The target was BolA protein from Pentapetalae, and the binder was a nanobody. Each chain is numbered sequentially as shown.

Target sequence: MASRAVASRAIRIKTKLSSELKPVLIDVEDVSHQHAGHAAVKHSGSGGETHFNVKIVSDKFDGQSLVKRHRMVYGLLDDELGSGLHALSIVAKTPKEA

Starting nanobody: QVQLVESGGGLVQAGGSLRLSCTASGYISGIVLMAWYRQAPGKERELVAAIDREGYADYADSVKGRFTISRDNTKNTVSLQMDSLKPEDTAVYYCNALALMIRGRRLRDFWGQGTQVTVSS

The two are predicted to dock like this:
């Protein structure tokens, strides 16, 4: 029986955002346990990895409003949002703002 | 299914202050960002201020230092304190919530009906 090596969602998120945004700081935290009261989360098939907090500090946000930064980050994670990422809270700043 | 209700608009003389308030109801757990926009007659709607869940805020250059956005997560309310008002601040002000929808896992904007702010010289 062949099994596929699959990076965790946390690693996939960190890898994707690091590649696209070249951040000087990135912190990806799985906070799914704080929302364990949701039965749908329990039945997702992964047993977790549904709720994440992400902090990103990147020059790519320079000149961009918070609204645009949110749309950019959520857009980059569209595949994850379509495959079991239920909630994402972000802090997106430039180095000058950090 | 996010409902936004604004209040606090009105007529004020230049140099005066107003405080706008917006209360969210319905599917509030999906809200990731709240903002104020404004639209003056004949102009495009523009972002005025936005605030994230942690309270980090940004502002349009034209209002920086005069306007303060704040958020009360216990009351699901976002406020805009507008000080040192100028006639060019005259506009309809709209509350906006950017929410991650359960179905489809997509960001969606929700808008209030708007509240008029008129600054007379």
């Amino acid at each position: 029986m062949a099994s596929r090596a699959v990076a965790s969602r946390a690693i996939r998120i960190k890898t994707k955002l690091s590649s696209e945004l070249k951040p000087v700081l990135i912190d990806v935290e799985d906070v799914s346990h704080q929302h364990a009261g949701h039965a749908a989360v329990k039945h997702s098939g992964s047993g977790g990895e549904t709720h994440f907090n992400v902090k990103i500090v990147s020059d790519k946000f320079d000149g961009q409003s918070l609204v645009k930064r949110h749309r950019m980050v959520y857009g980059l994670l569209d595949d994850e949002l379509g495959s079991g990422l239920h909630a994402l809270s972000i802090v997106a700043k430039t180095p000058k703002e950090a | 299914q996010v409902q936004l209700v604004e209040s606090g608009g009105g007529l004020v003389q230049a140099g005066g202050s107003l405080r706008l308030s917006c209360t969210a109801s319905g599917y509030i757990s999906g809200i990731v960002l709240m903002a104020w926009y404004r639209q003056a007659p004949g102009k495009e709607r523009e972002l005025v201020a936005a605030i994230d869940r942690e309270g980090y805020a940004d502002y349009a250059d034209s209002v920086k230092g005069r306007f303060t956005i704040s958020r009360d997560n216990t009351k699901n309310t976002v406020s805009l304190q507008m000080d040192s008002l100028k006639p060019e601040d005259t506009a309809v002000y709209y509350c906006n919530a950017l929410a991650l929808m359960i179905r489809g896992r997509r960001l969606r904007d929700f808008w209030g009906q708007g509240t008029q702010v008129t600054v007379s010289s």

Structures and binding outcomes alike were computed, and nothing reported here was measured.

### Variant 1: position 100

The first replacement was phenylalanine in place of Leu100, in CDR3 of the nanobody. Leu100 had packed against Tyr74 and Leu81 of the target. Predicted outcome: a large loss of affinity, so the starting design remained the incumbent. The modelled complex offered no trustworthy placement for Phe100, and the contacts therefore gave no reason for the loss.

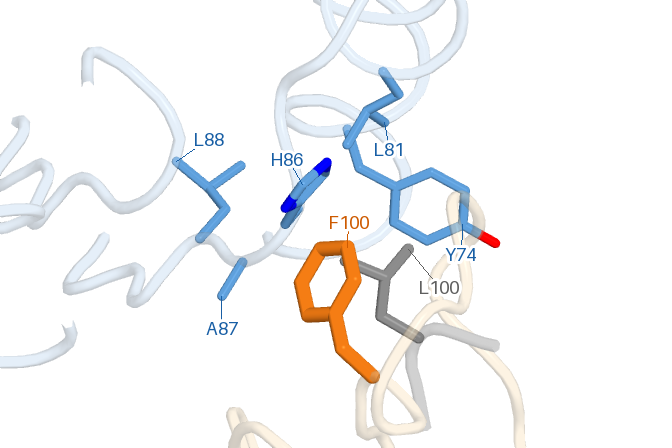
Phenylalanine in place of the nanobody's Leu100 (old side chain gray, new one orange), near Tyr74, Leu81 and His86 of the target (blue). In every panel, a dashed line is a polar contact in that particular model; only those that persist from model to model count as bonds in the text.

### Variant 2: positions 33, 52 and 56

Three replacements came together: valine in place of Leu33 (CDR1), glutamate in place of Asp52 and phenylalanine in place of Tyr56 (both CDR2). Leu33 had packed on the target's Leu66, Val67 and His70. Asp52 had only grazed Leu66 and His70, while Tyr56 had packed on Leu66, Lys93 and Glu97 and hydrogen-bonded to Glu97. The model suggested that the trio left affinity higher than before, and all three were carried forward. Val33 kept only His70, Glu52 now packed on Leu66 and His70, and Phe56 kept its packing without the hydrogen bond. Leu100 lost Leu81. Glutamate's extra length may have helped it reach the target, but the three shares cannot be separated.

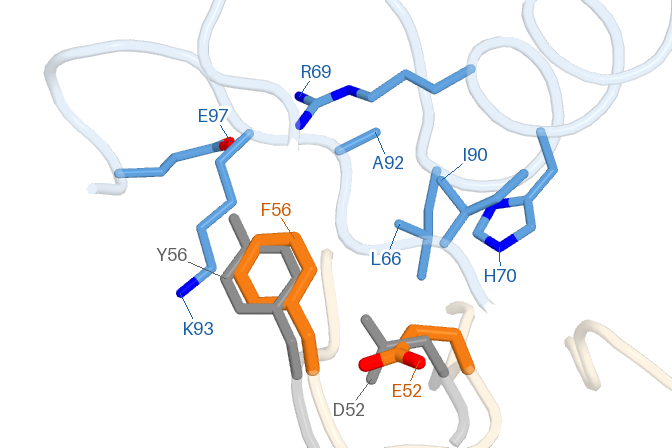
Phenylalanine in place of Tyr56 and glutamate in place of Asp52, near the target's Leu66, His70, Lys93 and Glu97.

### Variant 3: position 33

Methionine was introduced in place of Val33, whose one steady contact was the target's His70. With it in place, the predicted affinity fell sharply, and the incumbent stood. No dependable position emerged for Met33, so its contacts could not be read. The longer side chain may simply have been too large for the space.

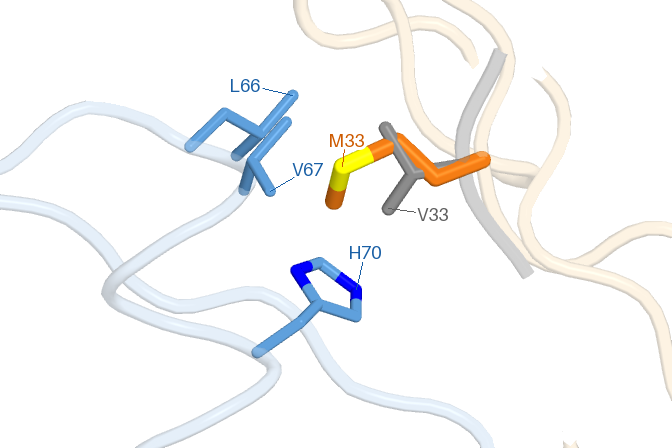
Methionine in place of Val33, laid onto the earlier design's pose, near the target's Leu66, Val67 and His70.

### Variant 4: positions 35 and 50

Valine took the place of Ala35 in CDR1, and isoleucine the place of Ala50 in CDR2. Ala35 had made no lasting contact with the target; Ala50 had packed on Leu66. The predicted interface was plausibly far less stable, and neither replacement was kept. Neither new residue could be placed reliably. Both added bulk, which suggests crowding, although the pair does not show where.

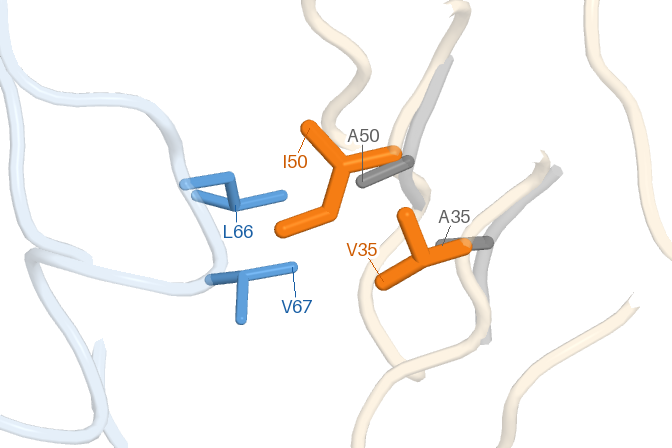
Isoleucine in place of Ala50 and valine in place of Ala35, laid onto the earlier design's pose, near the target's Leu66 and Val67.

### Variant 5: position 52

Phenylalanine replaced Glu52, which had packed on the target's Leu66 and His70. Checked in silico, this looked like a downgrade, and Glu52 was retained. The nanobody settled into a different pose, in which Phe52 packed on Val67, His70 and Tyr74. More hydrophobic contact did not compensate, perhaps because a charged side chain suited the neighbourhood of polar His70 better.

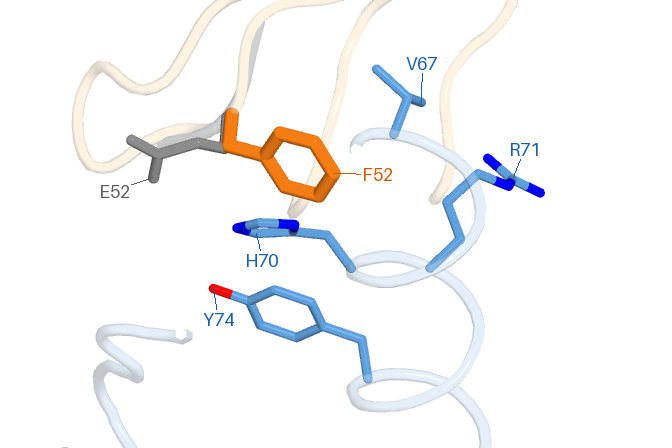
Phenylalanine in place of Glu52, with the old binder laid onto the new pose, near the target's Val67, His70, Arg71 and Tyr74.

### Variant 6: position 58

Glycine was placed at Asp58, in CDR2. The aspartate side chain had hydrogen-bonded to the backbone of the target's Leu66 and packed against the same residue. This variant was expected to gain affinity for the target, and it became the incumbent. Gly58 merely brushed Leu66, so the contacts alone do not explain the gain. Burying aspartate's charge may have cost more than its hydrogen bond returned.

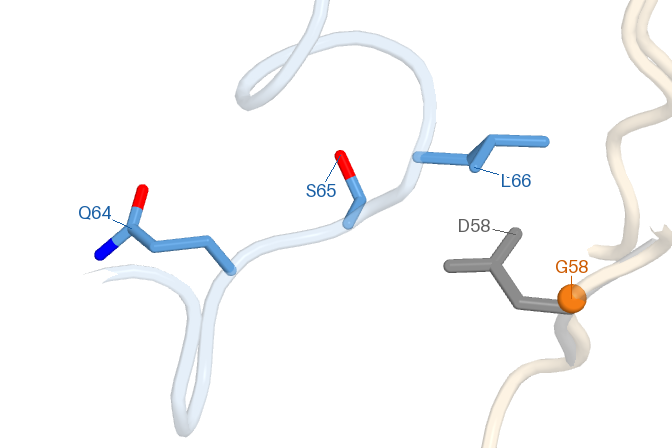
Glycine in place of Asp58, near Gln64, Ser65 and Leu66 of the target.

### Variant 7: positions 100 and 103

Phenylalanine in place of Leu100 was tried again, now with alanine in place of Arg103, also in CDR3. Leu100 packed on the target's Tyr74 at this stage, and Arg103 had no steady contact. Predicted outcome: loss of affinity, with the incumbent unchanged. Phe100 reached both Tyr74 and Leu81, while Ala103 touched nothing consistently. Elsewhere, Glu52 lost Leu66, Arg105 lost Leu81 and Leu107 lost Arg71. Those losses may have outweighed the gain, but the two replacements were not separated.

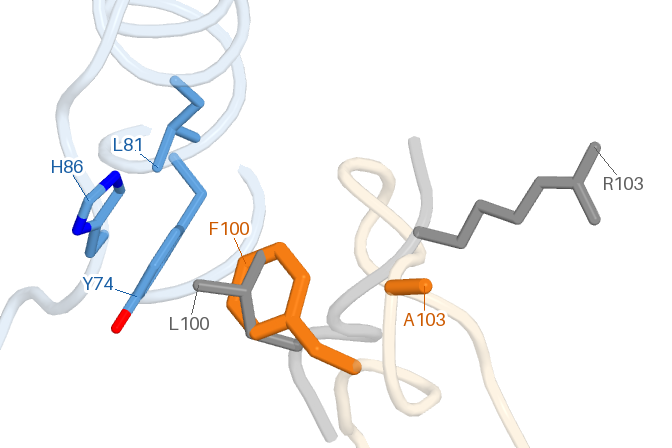
Phenylalanine in place of Leu100 and alanine in place of Arg103, near the target's Tyr74, Leu81 and His86.

### Variant 8: positions 33 and 56

Leucine returned in place of Val33, and methionine took the place of Phe56. Val33 had packed on the target's His70, and Phe56 on Leu66, Lys93 and Glu97. The model suggested that this pair left affinity much lower than before, and both were dropped. Leu33 recovered Leu66 and Val67 alongside His70, and Leu100 regained Leu81. Met56, however, lost Glu97, Glu54 lost Val91 and Leu107 lost Arg71. Giving up the aromatic ring at position 56 may have contributed, though this pair cannot prove it.

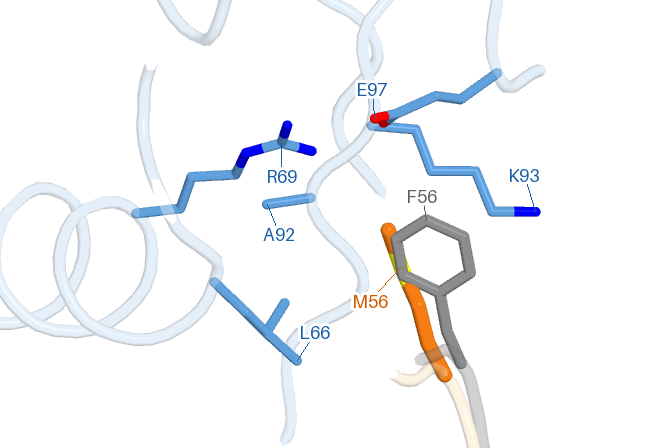
Methionine in place of Phe56, near the target's Leu66, Lys93 and Glu97.

### Variant 9: positions 53, 100 and 102

Isoleucine replaced Arg53 in CDR2, phenylalanine replaced Leu100, and proline replaced Ile102 in CDR3. Arg53 had skimmed the target's Leu88 and Ser89, Leu100 had packed on Tyr74, and Ile102 had no steady contact. With all three introduced, the predicted affinity fell, and the incumbent remained. Ile53 skimmed only Ser89, Phe100 packed on Tyr74 and Leu81, and Pro102 brushed His86. Arg105 lost Leu81. No single replacement can be blamed.

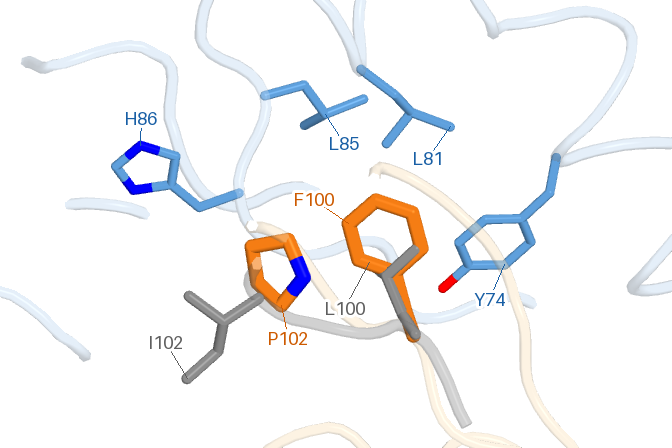
Phenylalanine in place of Leu100 and proline in place of Ile102, near the target's Tyr74, Leu81, Leu85 and His86.

### Variant 10: position 32

Leucine was substituted for Val32 in CDR1, which had packed on the target's His70 and Tyr74. The predicted interface was plausibly much less stable, and Val32 was kept. Leu32 held Tyr74 but lost His70; Val33 gained Val67, while Glu52 lost Leu66. The slightly larger side chain may have disturbed its neighbours.

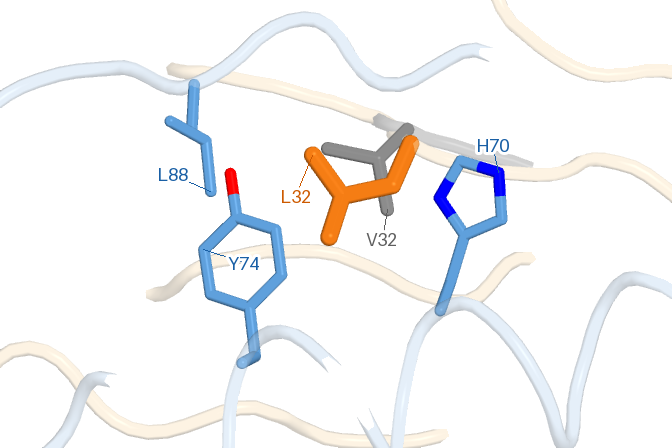
Leucine in place of Val32, near the target's His70, Tyr74 and Leu88.

### Variant 11: position 100

Tyrosine was placed at Leu100, which was packing on the target's Tyr74. Checked in silico, it looked like a downgrade, and leucine stayed. Tyr100 packed on Tyr74 and Leu81, and its side chain hydrogen-bonded to the backbone of Leu81, while Arg105 lost Leu81. The added polar group apparently did not repay its place in a largely hydrophobic contact.

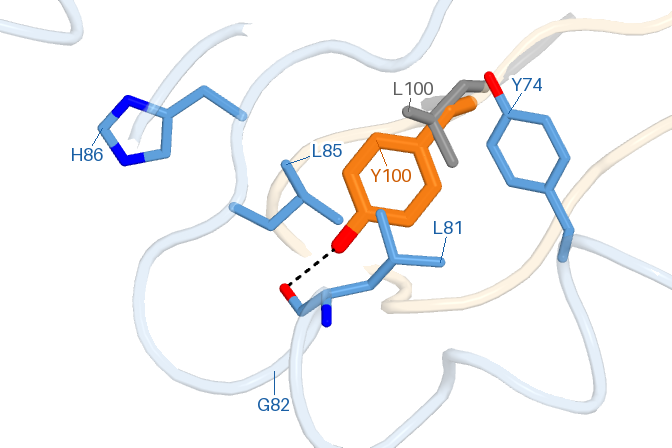
Tyrosine in place of Leu100, near the target's Tyr74, Leu81, Gly82 and His86.

### Variant 12: positions 54 and 102

Serine replaced Glu54 in CDR2, together with proline in place of Ile102. Glu54 had hydrogen-bonded to the target's Ser89 and packed on Val91; Ile102 had no steady contact. The variant was expected to gain affinity, and both replacements entered the incumbent. Ser54 only grazed Val91, and Pro102 remained without steady contact. Meanwhile Glu52 gained a hydrogen bond to His70, and Leu100 regained Leu81. These gains elsewhere may account for the improvement, but neither replacement can claim it alone.

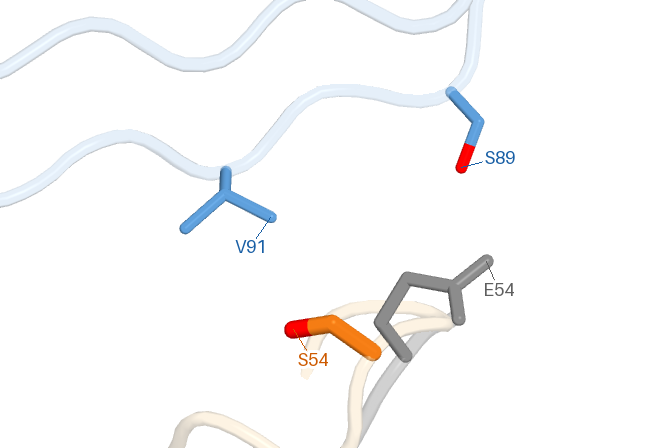
Serine in place of Glu54, near Ser89 and Val91 of the target.

### Variant 13: positions 33, 58 and 107

Threonine took the place of Val33, proline that of Gly58, and isoleucine that of Leu107 in CDR3. Val33 had packed on the target's His70, Gly58 had brushed Leu66, and Leu107 had packed on Arg71 and Tyr74. Predicted outcome: a large loss of affinity, and none was retained. The pose shifted. Thr33 lost steady contact, Pro58 packed on Leu66, and Ile107 kept Tyr74 but not Arg71. The more polar threonine may have suited its site poorly, but the three effects remain entangled.

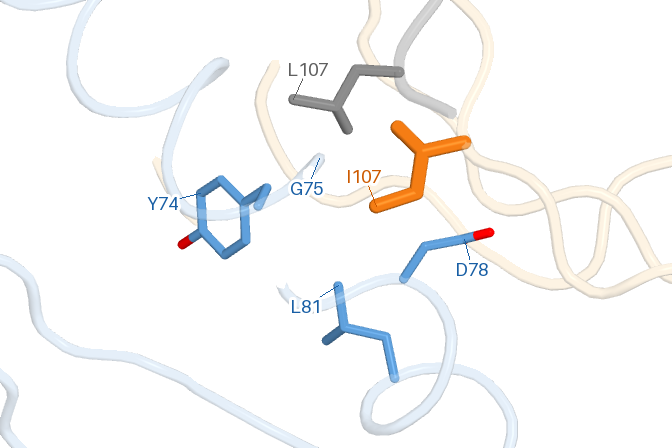
Isoleucine in place of Leu107, with the old binder laid onto the new pose, near the target's Tyr74, Gly75, Asp78 and Leu81.

### Variant 14: positions 56 and 100

Tryptophan replaced Phe56, alongside tyrosine in place of Leu100. Phe56 had packed on the target's Leu66, Lys93 and Glu97, and Leu100 on Tyr74 and Leu81. The model suggested that the pair left affinity lower than before, so the incumbent stood. Both new residues preserved those contacts. Arg105, however, left Leu81 and His86 for Gly82 and for Asp78, with which it formed a salt bridge and a backbone-directed hydrogen bond. That rearrangement may have been unfavourable, but the pair leaves its cause open.

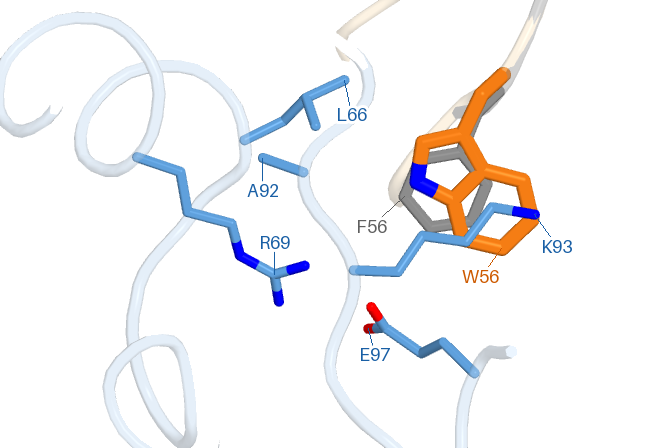
Tryptophan in place of Phe56, near the target's Leu66, Lys93 and Glu97.

### Variant 15: position 100

Phenylalanine in place of Leu100 was tested alone against the current incumbent, where Leu100 packed on the target's Tyr74 and Leu81. With it introduced, the predicted affinity held roughly steady, and leucine was retained. Phe100 kept both contacts. Arg105 gained Gly82 but lost Leu81 and His86, including its hydrogen bond to the His86 backbone. Both side chains are hydrophobic, which may explain why they proved nearly interchangeable here.

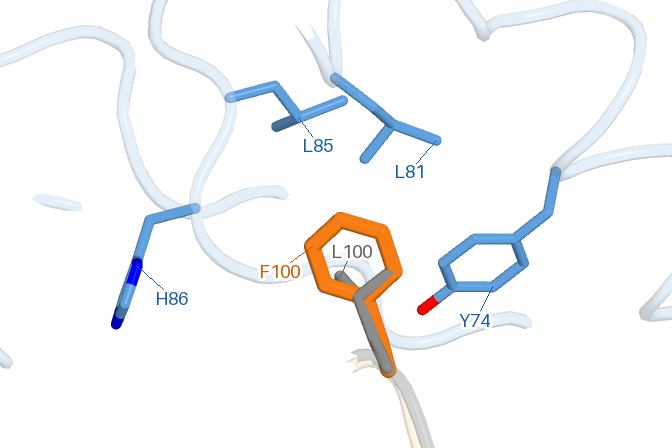
Phenylalanine in place of Leu100, near the target's Tyr74, Leu81, Leu85 and His86.

### Variant 16: position 50

Tyrosine was introduced in place of Ala50, which had packed on the target's Leu66. The predicted interface was plausibly far less stable, and alanine stayed. Tyr50 had no reliable placement. Its much larger side chain probably crowded the site.

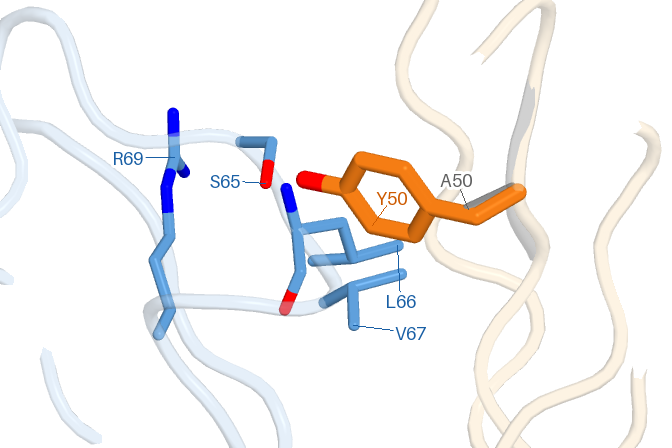
Tyrosine in place of Ala50, laid onto the earlier design's pose, near the target's Ser65, Leu66, Val67 and Arg69.

### Variant 17: position 50

Leucine was then placed at Ala50, whose contact was still the target's Leu66. Checked in silico, it looked like a severe downgrade, and the incumbent was unchanged. Again the new residue could not be positioned with confidence. Since leucine is hydrophobic, size seems a likelier problem than polarity.

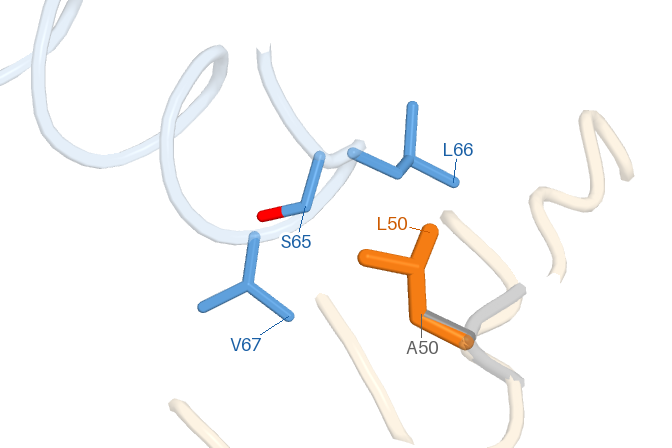
Leucine in place of Ala50, laid onto the earlier design's pose, near the target's Ser65, Leu66 and Val67.

### Variant 18: positions 54 and 100

Glutamine replaced Ser54, and proline replaced Leu100. Ser54 had grazed the target's Val91, while Leu100 had packed on Tyr74 and Leu81. The variant was expected to lose affinity, and neither replacement was kept. Gln54 packed on Val91 and hydrogen-bonded to Ser89, but Pro100 made no steady contact. Val32 and Leu107 gained His70, and Arg105 gained Gly82 but lost His86; Glu52 lost its hydrogen bond to His70. The missing hydrophobic contact at position 100 may have mattered most, though the pair was not separated.

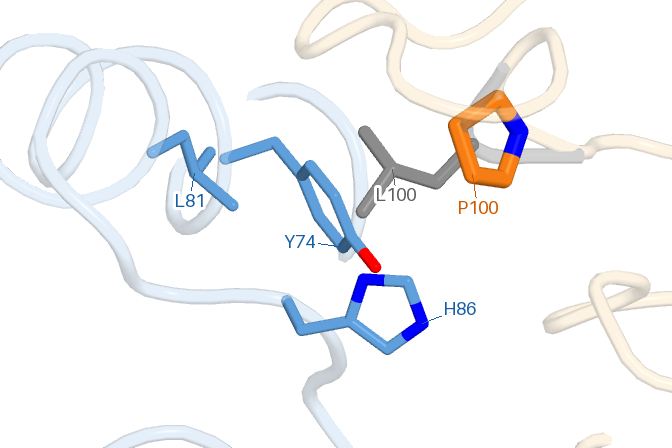
Proline in place of Leu100, near the target's Tyr74, Leu81 and His86.

### Variant 19: positions 51 and 105

Tryptophan took the place of Ile51 in CDR2, and lysine that of Arg105 in CDR3. Ile51 had brushed the target's Leu66. Arg105 had packed on Leu81 and His86, its side chain hydrogen-bonding to the His86 backbone. Predicted outcome: loss of affinity, with the incumbent retained. Trp51 made no steady contact, whereas Lys105 kept Arg105's contacts and added a hydrogen bond to His86 itself. The contacts at position 105 thus do not explain the loss; tryptophan's bulk may, but it was not tested alone.

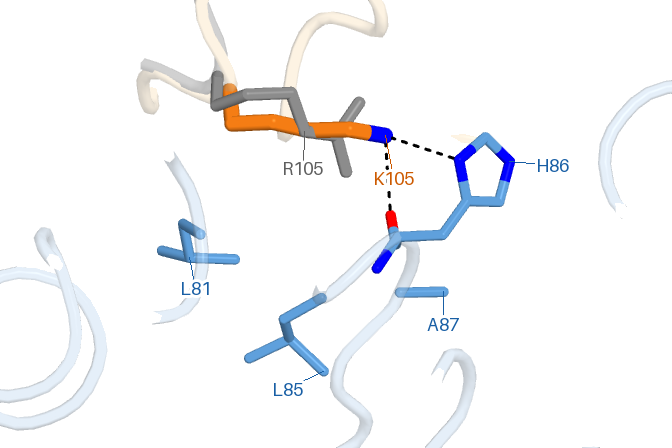
Lysine in place of Arg105, near the target's Leu81, Leu85, His86 and Ala87.

### The best design and what the target favored

The best design was the incumbent established by the twelfth variant. It carried Val33, Glu52, Ser54, Phe56, Gly58 and Pro102, and its predicted improvement over the starting nanobody was large.

Final nanobody: QVQLVESGGGLVQAGGSLRLSCTASGYISGIVVMAWYRQAPGKERELVAAIERSGFAGYADSVKGRFTISRDNTKNTVSLQMDSLKPEDTAVYYCNALALMPRGRRLRDFWGQGTQVTVSS

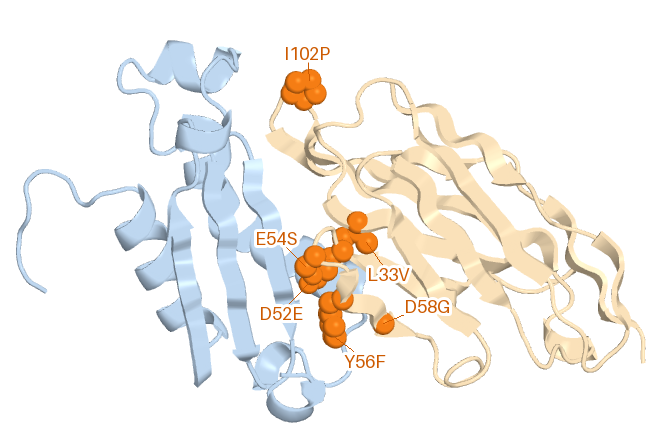
The whole final complex, with the target pale blue, the nanobody pale orange and the side chains that differ from the start shown as orange spheres.

The predictions favored a compact, largely hydrophobic nanobody surface against the target's Leu66, His70, Tyr74 and Leu81, with a few polar contacts around it. Position 50 was the clearest case: it wanted alanine, since tyrosine and leucine each brought a large predicted loss alone. Positions 32 and 33 favored valine over the larger side chains tested alone, leucine and methionine respectively.

At position 52, glutamate was preferred to phenylalanine, and it touched both Leu66 and His70. Position 56 appeared to suit phenylalanine, packed on Leu66, Lys93 and Glu97, although every replacement there came with others. Position 100 favored a hydrophobic side chain. Leucine was the safest choice, phenylalanine matched it only in the latest background, and tyrosine was worse alone despite an extra hydrogen bond.

Glycine was preferred to aspartate at position 58, a reminder that removing a contact can improve a prediction. Serine at 54 and proline at 102 were favored only as a pair. Arg105, Leu107 and Asp109, the last through a salt bridge with Arg71, completed the modelled CDR3 contacts; replacements at 105 and 107 were tried only in combination, and 109 was never varied.

The predictions therefore advise against adding bulk at positions 32, 33 and 50, and against judging a replacement by its number of contacts alone.